Antibody substitutions against the sulfur carrier ThiS

An isoleucine on a strand just ahead of the protein's glycine-tipped tail stood out in this site, with several antibody side chains gathered around it. The target was the thiamine biosynthesis protein ThiS from Verrucomicrobiota, and the binder an antibody Fv. The structures and outcomes reported here are model predictions, plausible but never checked by experiment.

Target sequence: MRVFVNDQPREIAAETPLAVLMGGLGLAERKGIAAALNGAVVSRSEWVNRRLTAGDRVIVIQATQGG

Starting Fv: VH: QVQLVQSGAEVKKPGSSVKVSCKASGGTFNRYTLSWVRQAPGQGLEWMGWIIPRLGVTNYAQKFQGRVIITADESSNTAYMELNSLKSEDTAVYYCAKGADNSSDPYGYYYNFGLDIWGQGTMVTVSS VL: DIVLTQTPLSLPVSLGDQASISCRSSQSLVDGDGDNDLHWYLQKPGQSPKLLIYKASNRESGVPDRFSGSGSGTDFTLKISRVEAEDLGVYFCSQDDVFLKHTFGAGTKLELK

Modelled complex:
Amino acid sequence: MRVFVNDQPREIAAETPLAVLMGGLGLAERKGIAAALNGAVVSRSEWVNRRLTAGDRVIVIQATQGG
Amino acid sequence: QVQLVQSGAEVKKPGSSVKVSCKASGGTFNRYTLSWVRQAPGQGLEWMGWIIPRLGVTNYAQKFQGRVIITADESSNTAYMELNSLKSEDTAVYYCAKGADNSSDPYGYYYNFGLDIWGQGTMVTVSS
Amino acid sequence: DIVLTQTPLSLPVSLGDQASISCRSSQSLVDGDGDNDLHWYLQKPGQSPKLLIYKASNRESGVPDRFSGSGSGTDFTLKISRVEAEDLGVYFCSQDDVFLKHTFGAGTKLELK
Repeated sequence: MRVFVNDQPREIAAETPLAVLMGGLGLAERKGIAAALNGAVVSRSEWVNRRLTAGDRVIVIQATQGG
Repeated sequence: QVQLVQSGAEVKKPGSSVKVSCKASGGTFNRYTLSWVRQAPGQGLEWMGWIIPRLGVTNYAQKFQGRVIITADESSNTAYMELNSLKSEDTAVYYCAKGADNSSDPYGYYYNFGLDIWGQGTMVTVSS
Repeated sequence: DIVLTQTPLSLPVSLGDQASISCRSSQSLVDGDGDNDLHWYLQKPGQSPKLLIYKASNRESGVPDRFSGSGSGTDFTLKISRVEAEDLGVYFCSQDDVFLKHTFGAGTKLELK
């Protein structure tokens, strides 16, 4: 099924948990990030419970070193 | 320099709702994070949530999930915080505050979260 | 959730004293880029908070050099080399890069003896 990560299409298995997608992106243990699903941040503790569906929009937001 | 100007003080009854506005001037409204932080009388600072208007993304503190709605109107450079089902312990000064703009990120996925500019605060009093 | 513990909660001083305020985090605040995502704010009486120090040790523009921040991981310190009257108020530490949620310490009131 197709989802979008930062507006780029990505093919994943049906019913993939958000945790598995984030693991595939190398982000499972990265600090200073948030994952939003369809405009709402999903807390990291809920990534294992949140299953993705076709057309889902995932946005990965990172804190910058600026100031 | 961005300035954040908030709406005026409000007195509310328990069980009602309040909507506080935060108008930004002097900059690009949608290019930074905008947070709401409250301070009960004599107490510390408590983060409620943020919005990133460019991305249409919100993040809420767990304590306020289901009671708070943060929105932004880019045409008026105004953010809003609505707090529902008010209780006496919601009596506080409510601040909006922004992170610095990150102009070096051409894709808009990297944001500053240190709160460099704060609004003047809005006193909300909840009493029966 | 991350807990920030500030000590002391009240710091009485004389003008000209050195002041030191501690902030301890329940988890490391080192981000993926190696920065410590701890910030310090000053709230003067009747005012909004103002950012003083970002990323543990960087002074915000316009902040006097008598303010310095240090520390890494879980233990952080704000120092004021010579306290002036305009420095009185409540100091808050905060973190924002772990899970992109803001947390504030309870505050340290810097006040005259």

H: and L: mark the antibody's heavy and light chains, each numbered sequentially, and unprefixed residues belong to the target. The isoleucine was I61. The starting design served as the initial running best.

Round 1 combined H:L55→Y and L:D33→N. The leucine had rested on I61, while the aspartate formed a salt bridge with R30 and lay against Q65. Here the pair sharply lowered predicted binding. The model could not place the variant reliably. Lost charge pairing or a crowding tyrosine could each have been responsible.

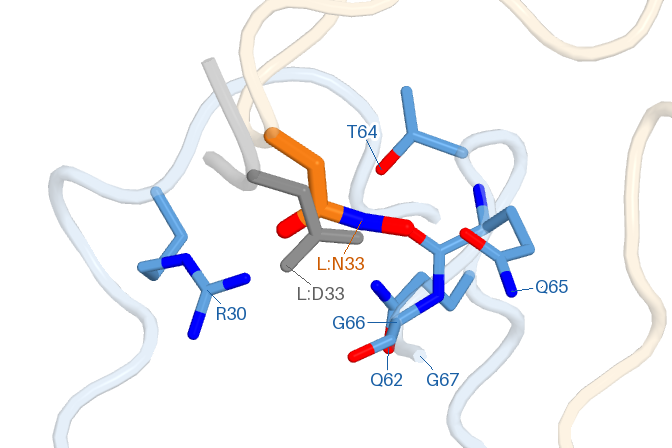
L:D33→N near R30, Q62 and Q65, with the old side chain gray, the new one orange and target residues blue. Dashes in these pictures mark polar contacts in a single prediction; the description keeps to bonds found in a majority of the models.

Round 2 tried H:V57→T and H:Y111→F. The valine had touched A36 and I61, and the tyrosine's backbone hydrogen-bonded to those of Q62 and T64. I'd call the pair a loser for predicted binding. Phenylalanine kept the backbone bonds and reached I61, while threonine let go of A36. A hydroxyl may have suited that nonpolar patch poorly.

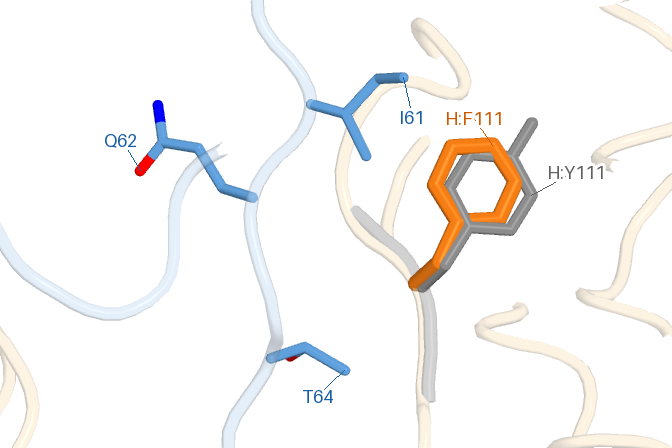
H:Y111→F beside I61, Q62 and T64.

Round 3 made H:V57→I at the same patch, H:N112→H at a residue lying against T64 and G66, and L:Y54→F at a framework position without steady contact. Engineered into the running best, these substitutions greatly loosened modelled binding. Isoleucine additionally reached G39 and I59, but histidine lost hold of the tail and H:T58 lost its backbone bond to G39. The larger side chains may have displaced their loops.

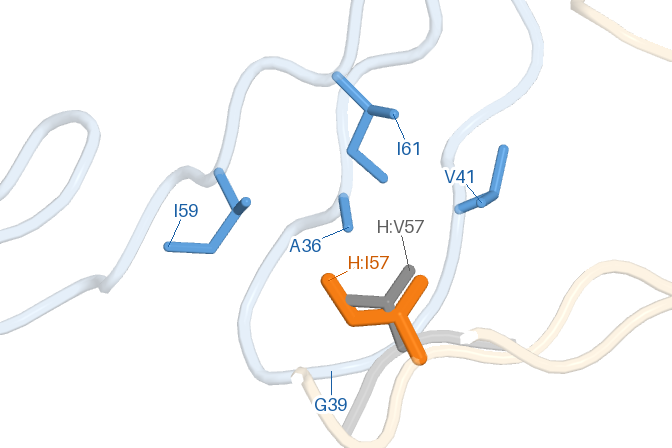
H:V57→I among A36, G39, V41, I59 and I61.

Round 4 paired H:T58→E with L:V30→E. The threonine had bonded backbone to backbone with G39 and V41, and the valine only grazed K31. Here predicted binding held about steady. The bonds survived, presumably because they did not depend on the side chain, and L:E30 formed no salt bridge with K31.

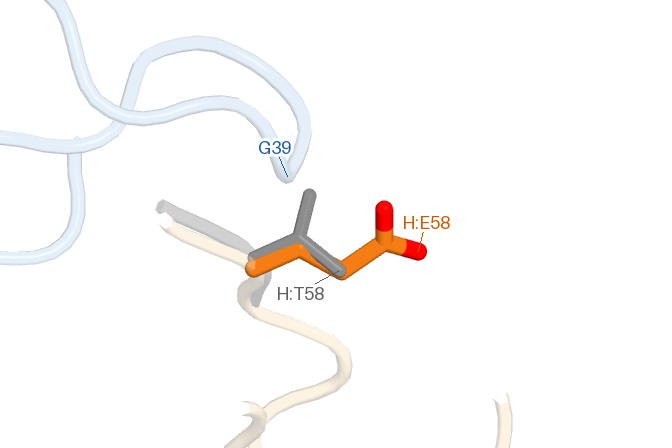
H:T58→E next to G39.

Round 5 brought H:Y110→F, L:S28→D and L:Y54→F. H:Y110 had packed against and hydrogen-bonded to Q62, L:S28 had bonded to K31 through its backbone, and L:Y54 had no steady partner. I'd call the set neutral for predicted binding. H:F110 kept the packing without the bond, suggesting a dispensable hydroxyl. L:D28 retained its backbone bond, and L:F54 met G66 and G67.

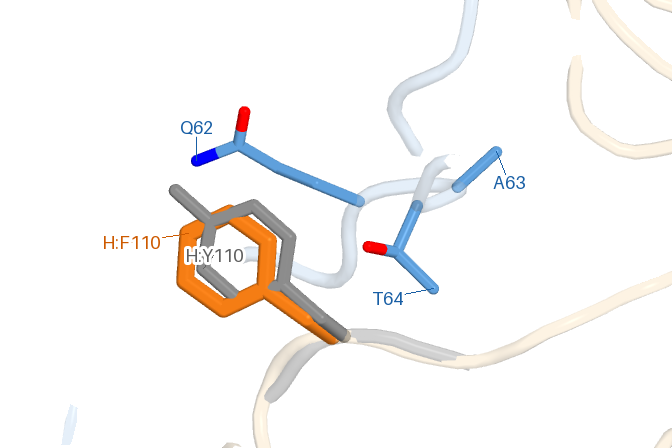
H:Y110→F alongside Q62, A63 and T64.

Round 6 tried H:Y110→E, again at the Q62 contact, with L:G32→D, where glycine had brushed R30 and K31. Engineered into the running best, the pair tightened modelled binding, and both were carried forward. The glutamate hardly met Q62, but L:D32 lay against R30 and hydrogen-bonded to the backbone of K31 and G32. Nearby, L:F99 gained a backbone bond to K31 as L:D97 lost its own to G32. An acid beside this basic loop was the likelier source of the gain, though it was not tested alone.

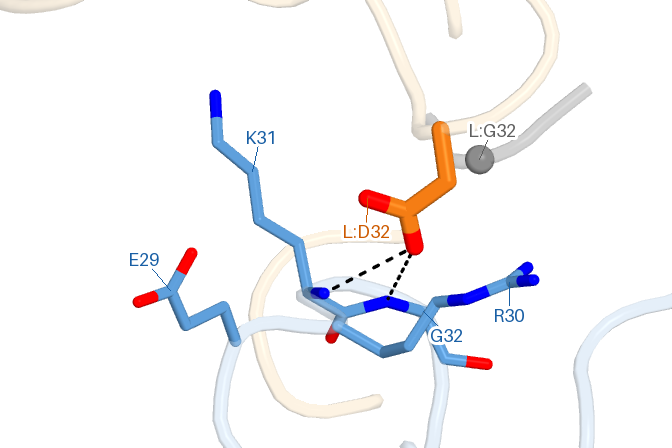
L:G32→D facing E29, R30, K31 and G32.

Round 7 combined H:N59→F, whose asparagine had touched V41, with H:Y111→L at the backbone pairing with Q62 and T64. Here expected binding stayed about level. Phenylalanine still covered V41 and leucine kept the pairing, which implied that H:111 needed no aromatic ring.

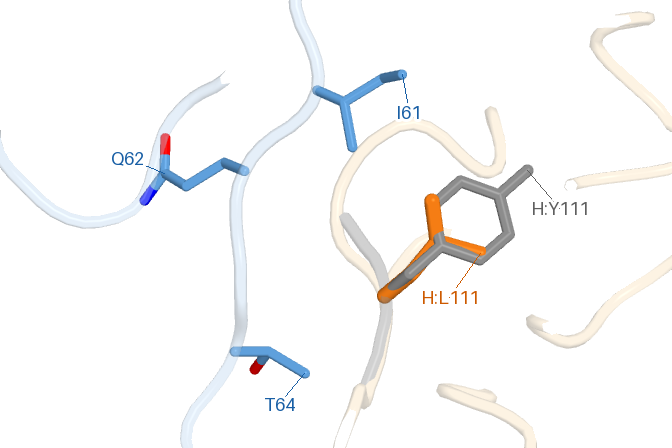
H:Y111→L near I61, Q62 and T64.

Round 8 made H:Y109→K and L:D97→H. The tyrosine had packed against N6 and I59, hydrogen-bonded to D7 and paired with the Q62 backbone. The aspartate only skimmed K31, G32, A63 and Q65. I'd call this pair a heavy loser for predicted binding. No dependable arrangement of the complex emerged. Lysine probably could not replace a ring that supplied both packing and a hydroxyl, although removing an acid near K31 may also have hurt.

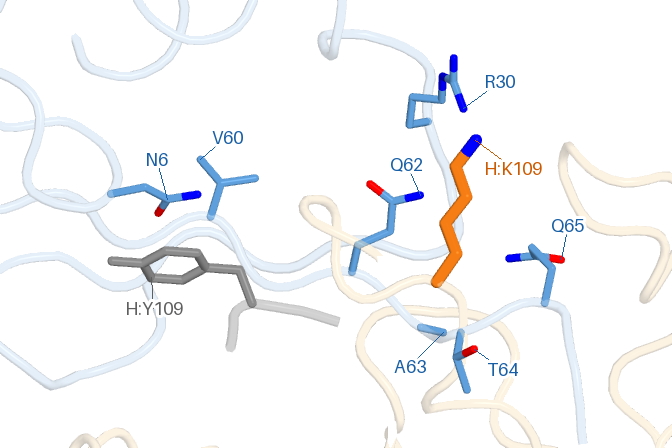
H:Y109→K, overlaid on the earlier design's pose, with N6, R30, V60 and Q62 among the residues drawn.

Round 9 tried H:F29→I, H:Y111→V and L:F99→D. H:F29 had no steady target contact, H:Y111 paired with Q62 and T64, and L:F99 lay against K31 and R44 with a backbone bond to K31. Engineered into the running best, the substitutions strengthened modelled binding, and all were kept. H:I29 stayed clear of the target, and H:V111 added packing on I61 to the backbone pairing. L:D99 settled against S43 and R44, hydrogen-bonding to the R44 backbone, and L:D33 regained its salt bridge to R30. Both the nonpolar contact and the acid near an arginine plausibly helped.

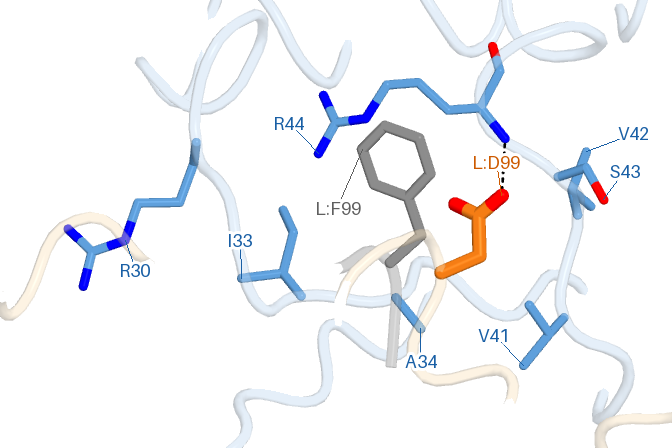
L:F99→D beside V41, V42, S43 and R44.

Round 10 paired L:Y54→H with L:D96→V. The tyrosine had glanced off G66 and G67, and the aspartate off A63. Here the substitutions lowered predicted binding. Histidine touched G66 and valine grazed Q65, while L:K55 lost its bond to the T64 backbone and L:D35 left Q65. The cost seemed indirect, through neighbours that held the tail.

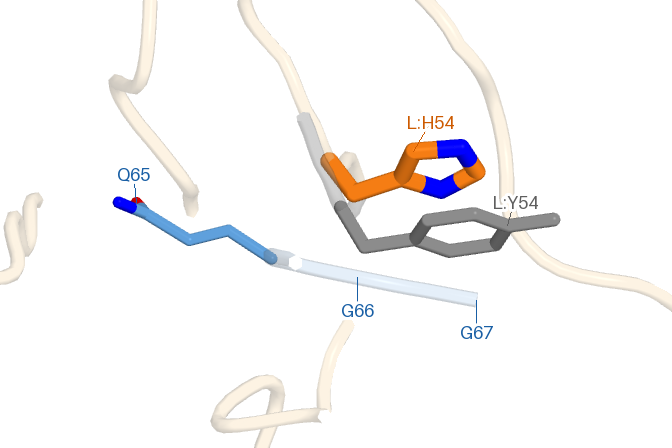
L:Y54→H by Q65, G66 and G67.

Round 11 combined H:V57→W, H:Y109→N and L:D99→Y. The valine now sat on A36, I59 and I61, the tyrosine engaged N6, D7, I59 and Q62, and the aspartate held S43 and R44. I'd call the set a severe loser for predicted binding. The model found no trustworthy docking. Tryptophan was probably too large and asparagine too short, but with separate anchors changed together the blame could not be divided.

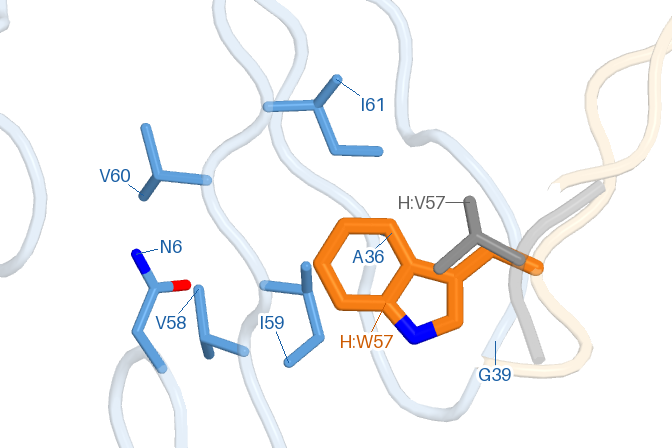
H:V57→W, superposed on the earlier design's pose, near A36, G39, I59 and I61.

Round 12 made L:D97→A and L:D99→G. The former aspartate had by now formed a salt bridge with K31, and the latter bound S43 and R44. Engineered into the running best, the pair loosened modelled binding. Alanine merely brushed K31 and G32, and glycine traded its hold on R44 for a backbone bond to K31. Stripping negative charge from a basic surface was the likely cost.

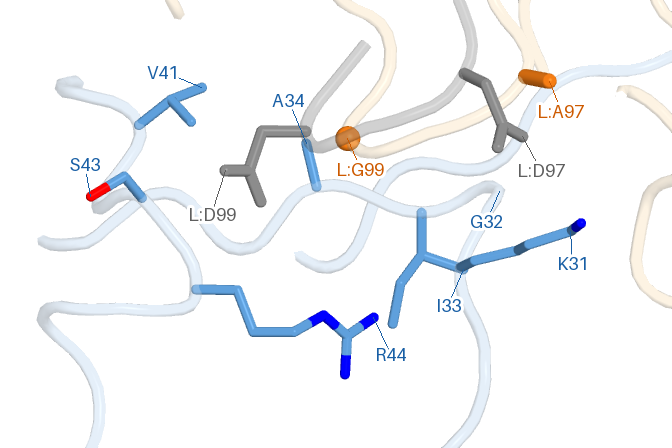
L:D99→G and L:D97→A with K31, G32, S43 and R44.

Round 13 tried L:D35→V, at a contact with Q65, and L:D99→R, at the contact with S43 and R44. Here expected binding fell. Valine still touched Q65. Arginine bonded to the K31 backbone but brought its positive charge close to R44, and L:S28 and L:V30 lost their backbone bonds to K31. Repulsion was a reasonable explanation.

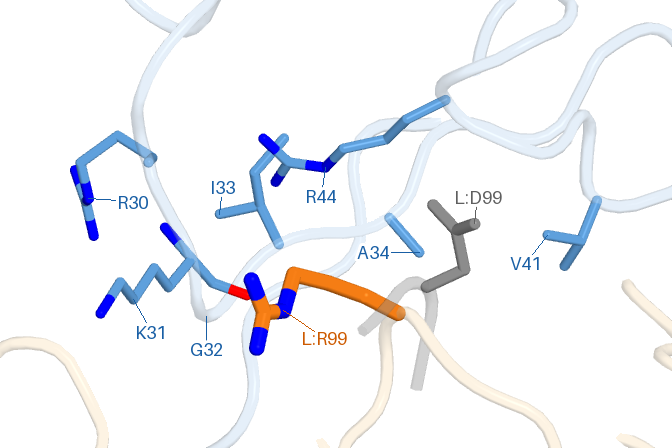
L:D99→R near R30, K31 and R44.

Round 14 paired L:D35→N, again at Q65, with L:L100→S, whose leucine had lain across G32, I33, A34 and I61. I'd call the pair a loser for predicted binding. Neither new residue kept a steady contact, and L:K55 released T64. Serine was presumably too small and polar to cover the leucine's hydrophobic patch.

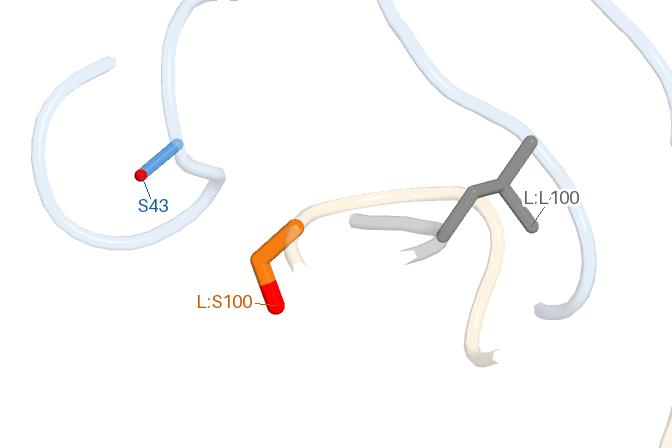
L:L100→S with S43, the old binder laid onto the new pose.

Round 15 combined H:N59→M, at V41, with L:D33→Q, whose aspartate had bridged to R30 and hydrogen-bonded to Q62. Engineered into the running best, these weakened modelled binding. Methionine stayed on V41, but glutamine disengaged and L:D32 stopped packing against R30. Since H:59 had tolerated phenylalanine, the missing charge looked more responsible, in keeping with round 1.

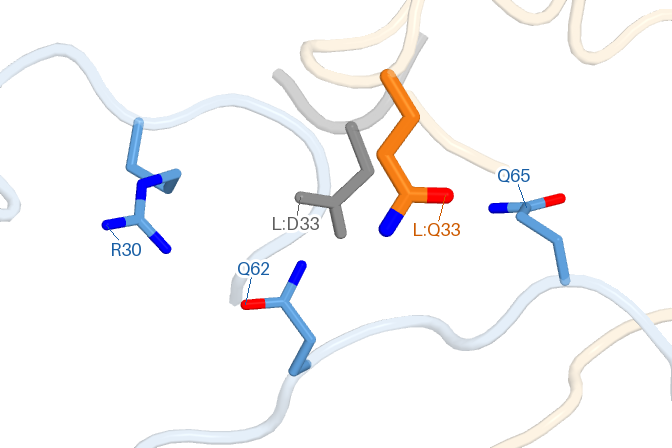
L:D33→Q near R30, Q62 and Q65.

Round 16 made H:V57→A and L:D32→E. The valine had covered A36, I59 and I61, and the aspartate had engaged R30 by a salt bridge and K31 by packing and a bond to its backbone. Here predicted binding was roughly unchanged. Alanine only skimmed the patch, and glutamate kept just the packing on R30. H:W50 picked up V41 and L:K55 picked up Q65, but the contacts did not fully explain the tolerance.

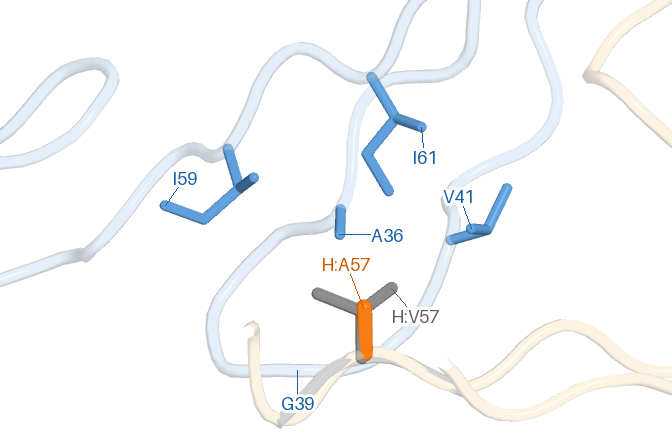
H:V57→A facing A36, G39, V41, I59 and I61.

Round 17 tried L:D31→S and L:D97→E. Both aspartates had met K31, the former by packing and the latter by a salt bridge. I'd call the pair neutral for predicted binding. Serine drew back, while glutamate lay against K31 and bonded to the G32 backbone. Keeping an acid nearby may have mattered more than the exact bridge.

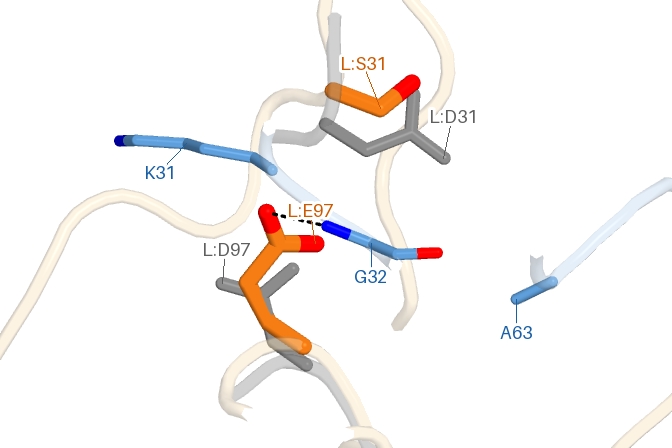
L:D97→E and L:D31→S with K31, G32 and A63.

The best design overall came from round 9, carrying H:F29→I, H:Y110→E, H:Y111→V, L:G32→D and L:F99→D. It was predicted to bind far better than the start, with a confidently modelled interface.

Final Fv: VH: QVQLVQSGAEVKKPGSSVKVSCKASGGTINRYTLSWVRQAPGQGLEWMGWIIPRLGVTNYAQKFQGRVIITADESSNTAYMELNSLKSEDTAVYYCAKGADNSSDPYGYEVNFGLDIWGQGTMVTVSS VL: DIVLTQTPLSLPVSLGDQASISCRSSQSLVDDDGDNDLHWYLQKPGQSPKLLIYKASNRESGVPDRFSGSGSGTDFTLKISRVEAEDLGVYFCSQDDVDLKHTFGAGTKLELK

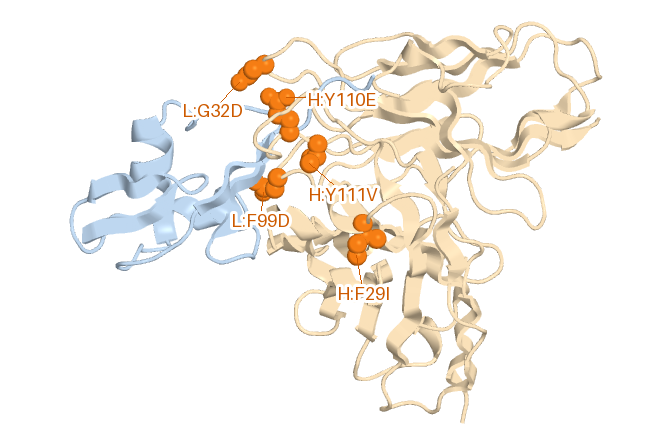
The whole final complex, with the target pale blue, the binder pale orange and side chains that differ from the start as orange spheres.

The predictions favored a hydrophobic centre flanked by acids, although every substitution was judged in company. Around I61, A34, A36 and I59, they favored nonpolar cover from H:W50, H:I52, H:V111 and L:L100, with a small valine or alanine at H:57. H:T58, H:Y109 and H:V111 supplied backbone pairing with G39, V41, Q62 and T64. Side chains could vary at H:58 and H:111, whereas H:109 appeared to need its tyrosine against N6, D7 and I59. The basic R30, K31 and R44 were best met by carboxylates at L:32, L:33, L:97 and L:99. The modelled results argued against bulk or a hydroxyl at H:57, a neutral amide at L:33, positive charge beside R44, a small polar residue at L:100, and disturbing H:N112, L:D35 or L:K55 along the tail.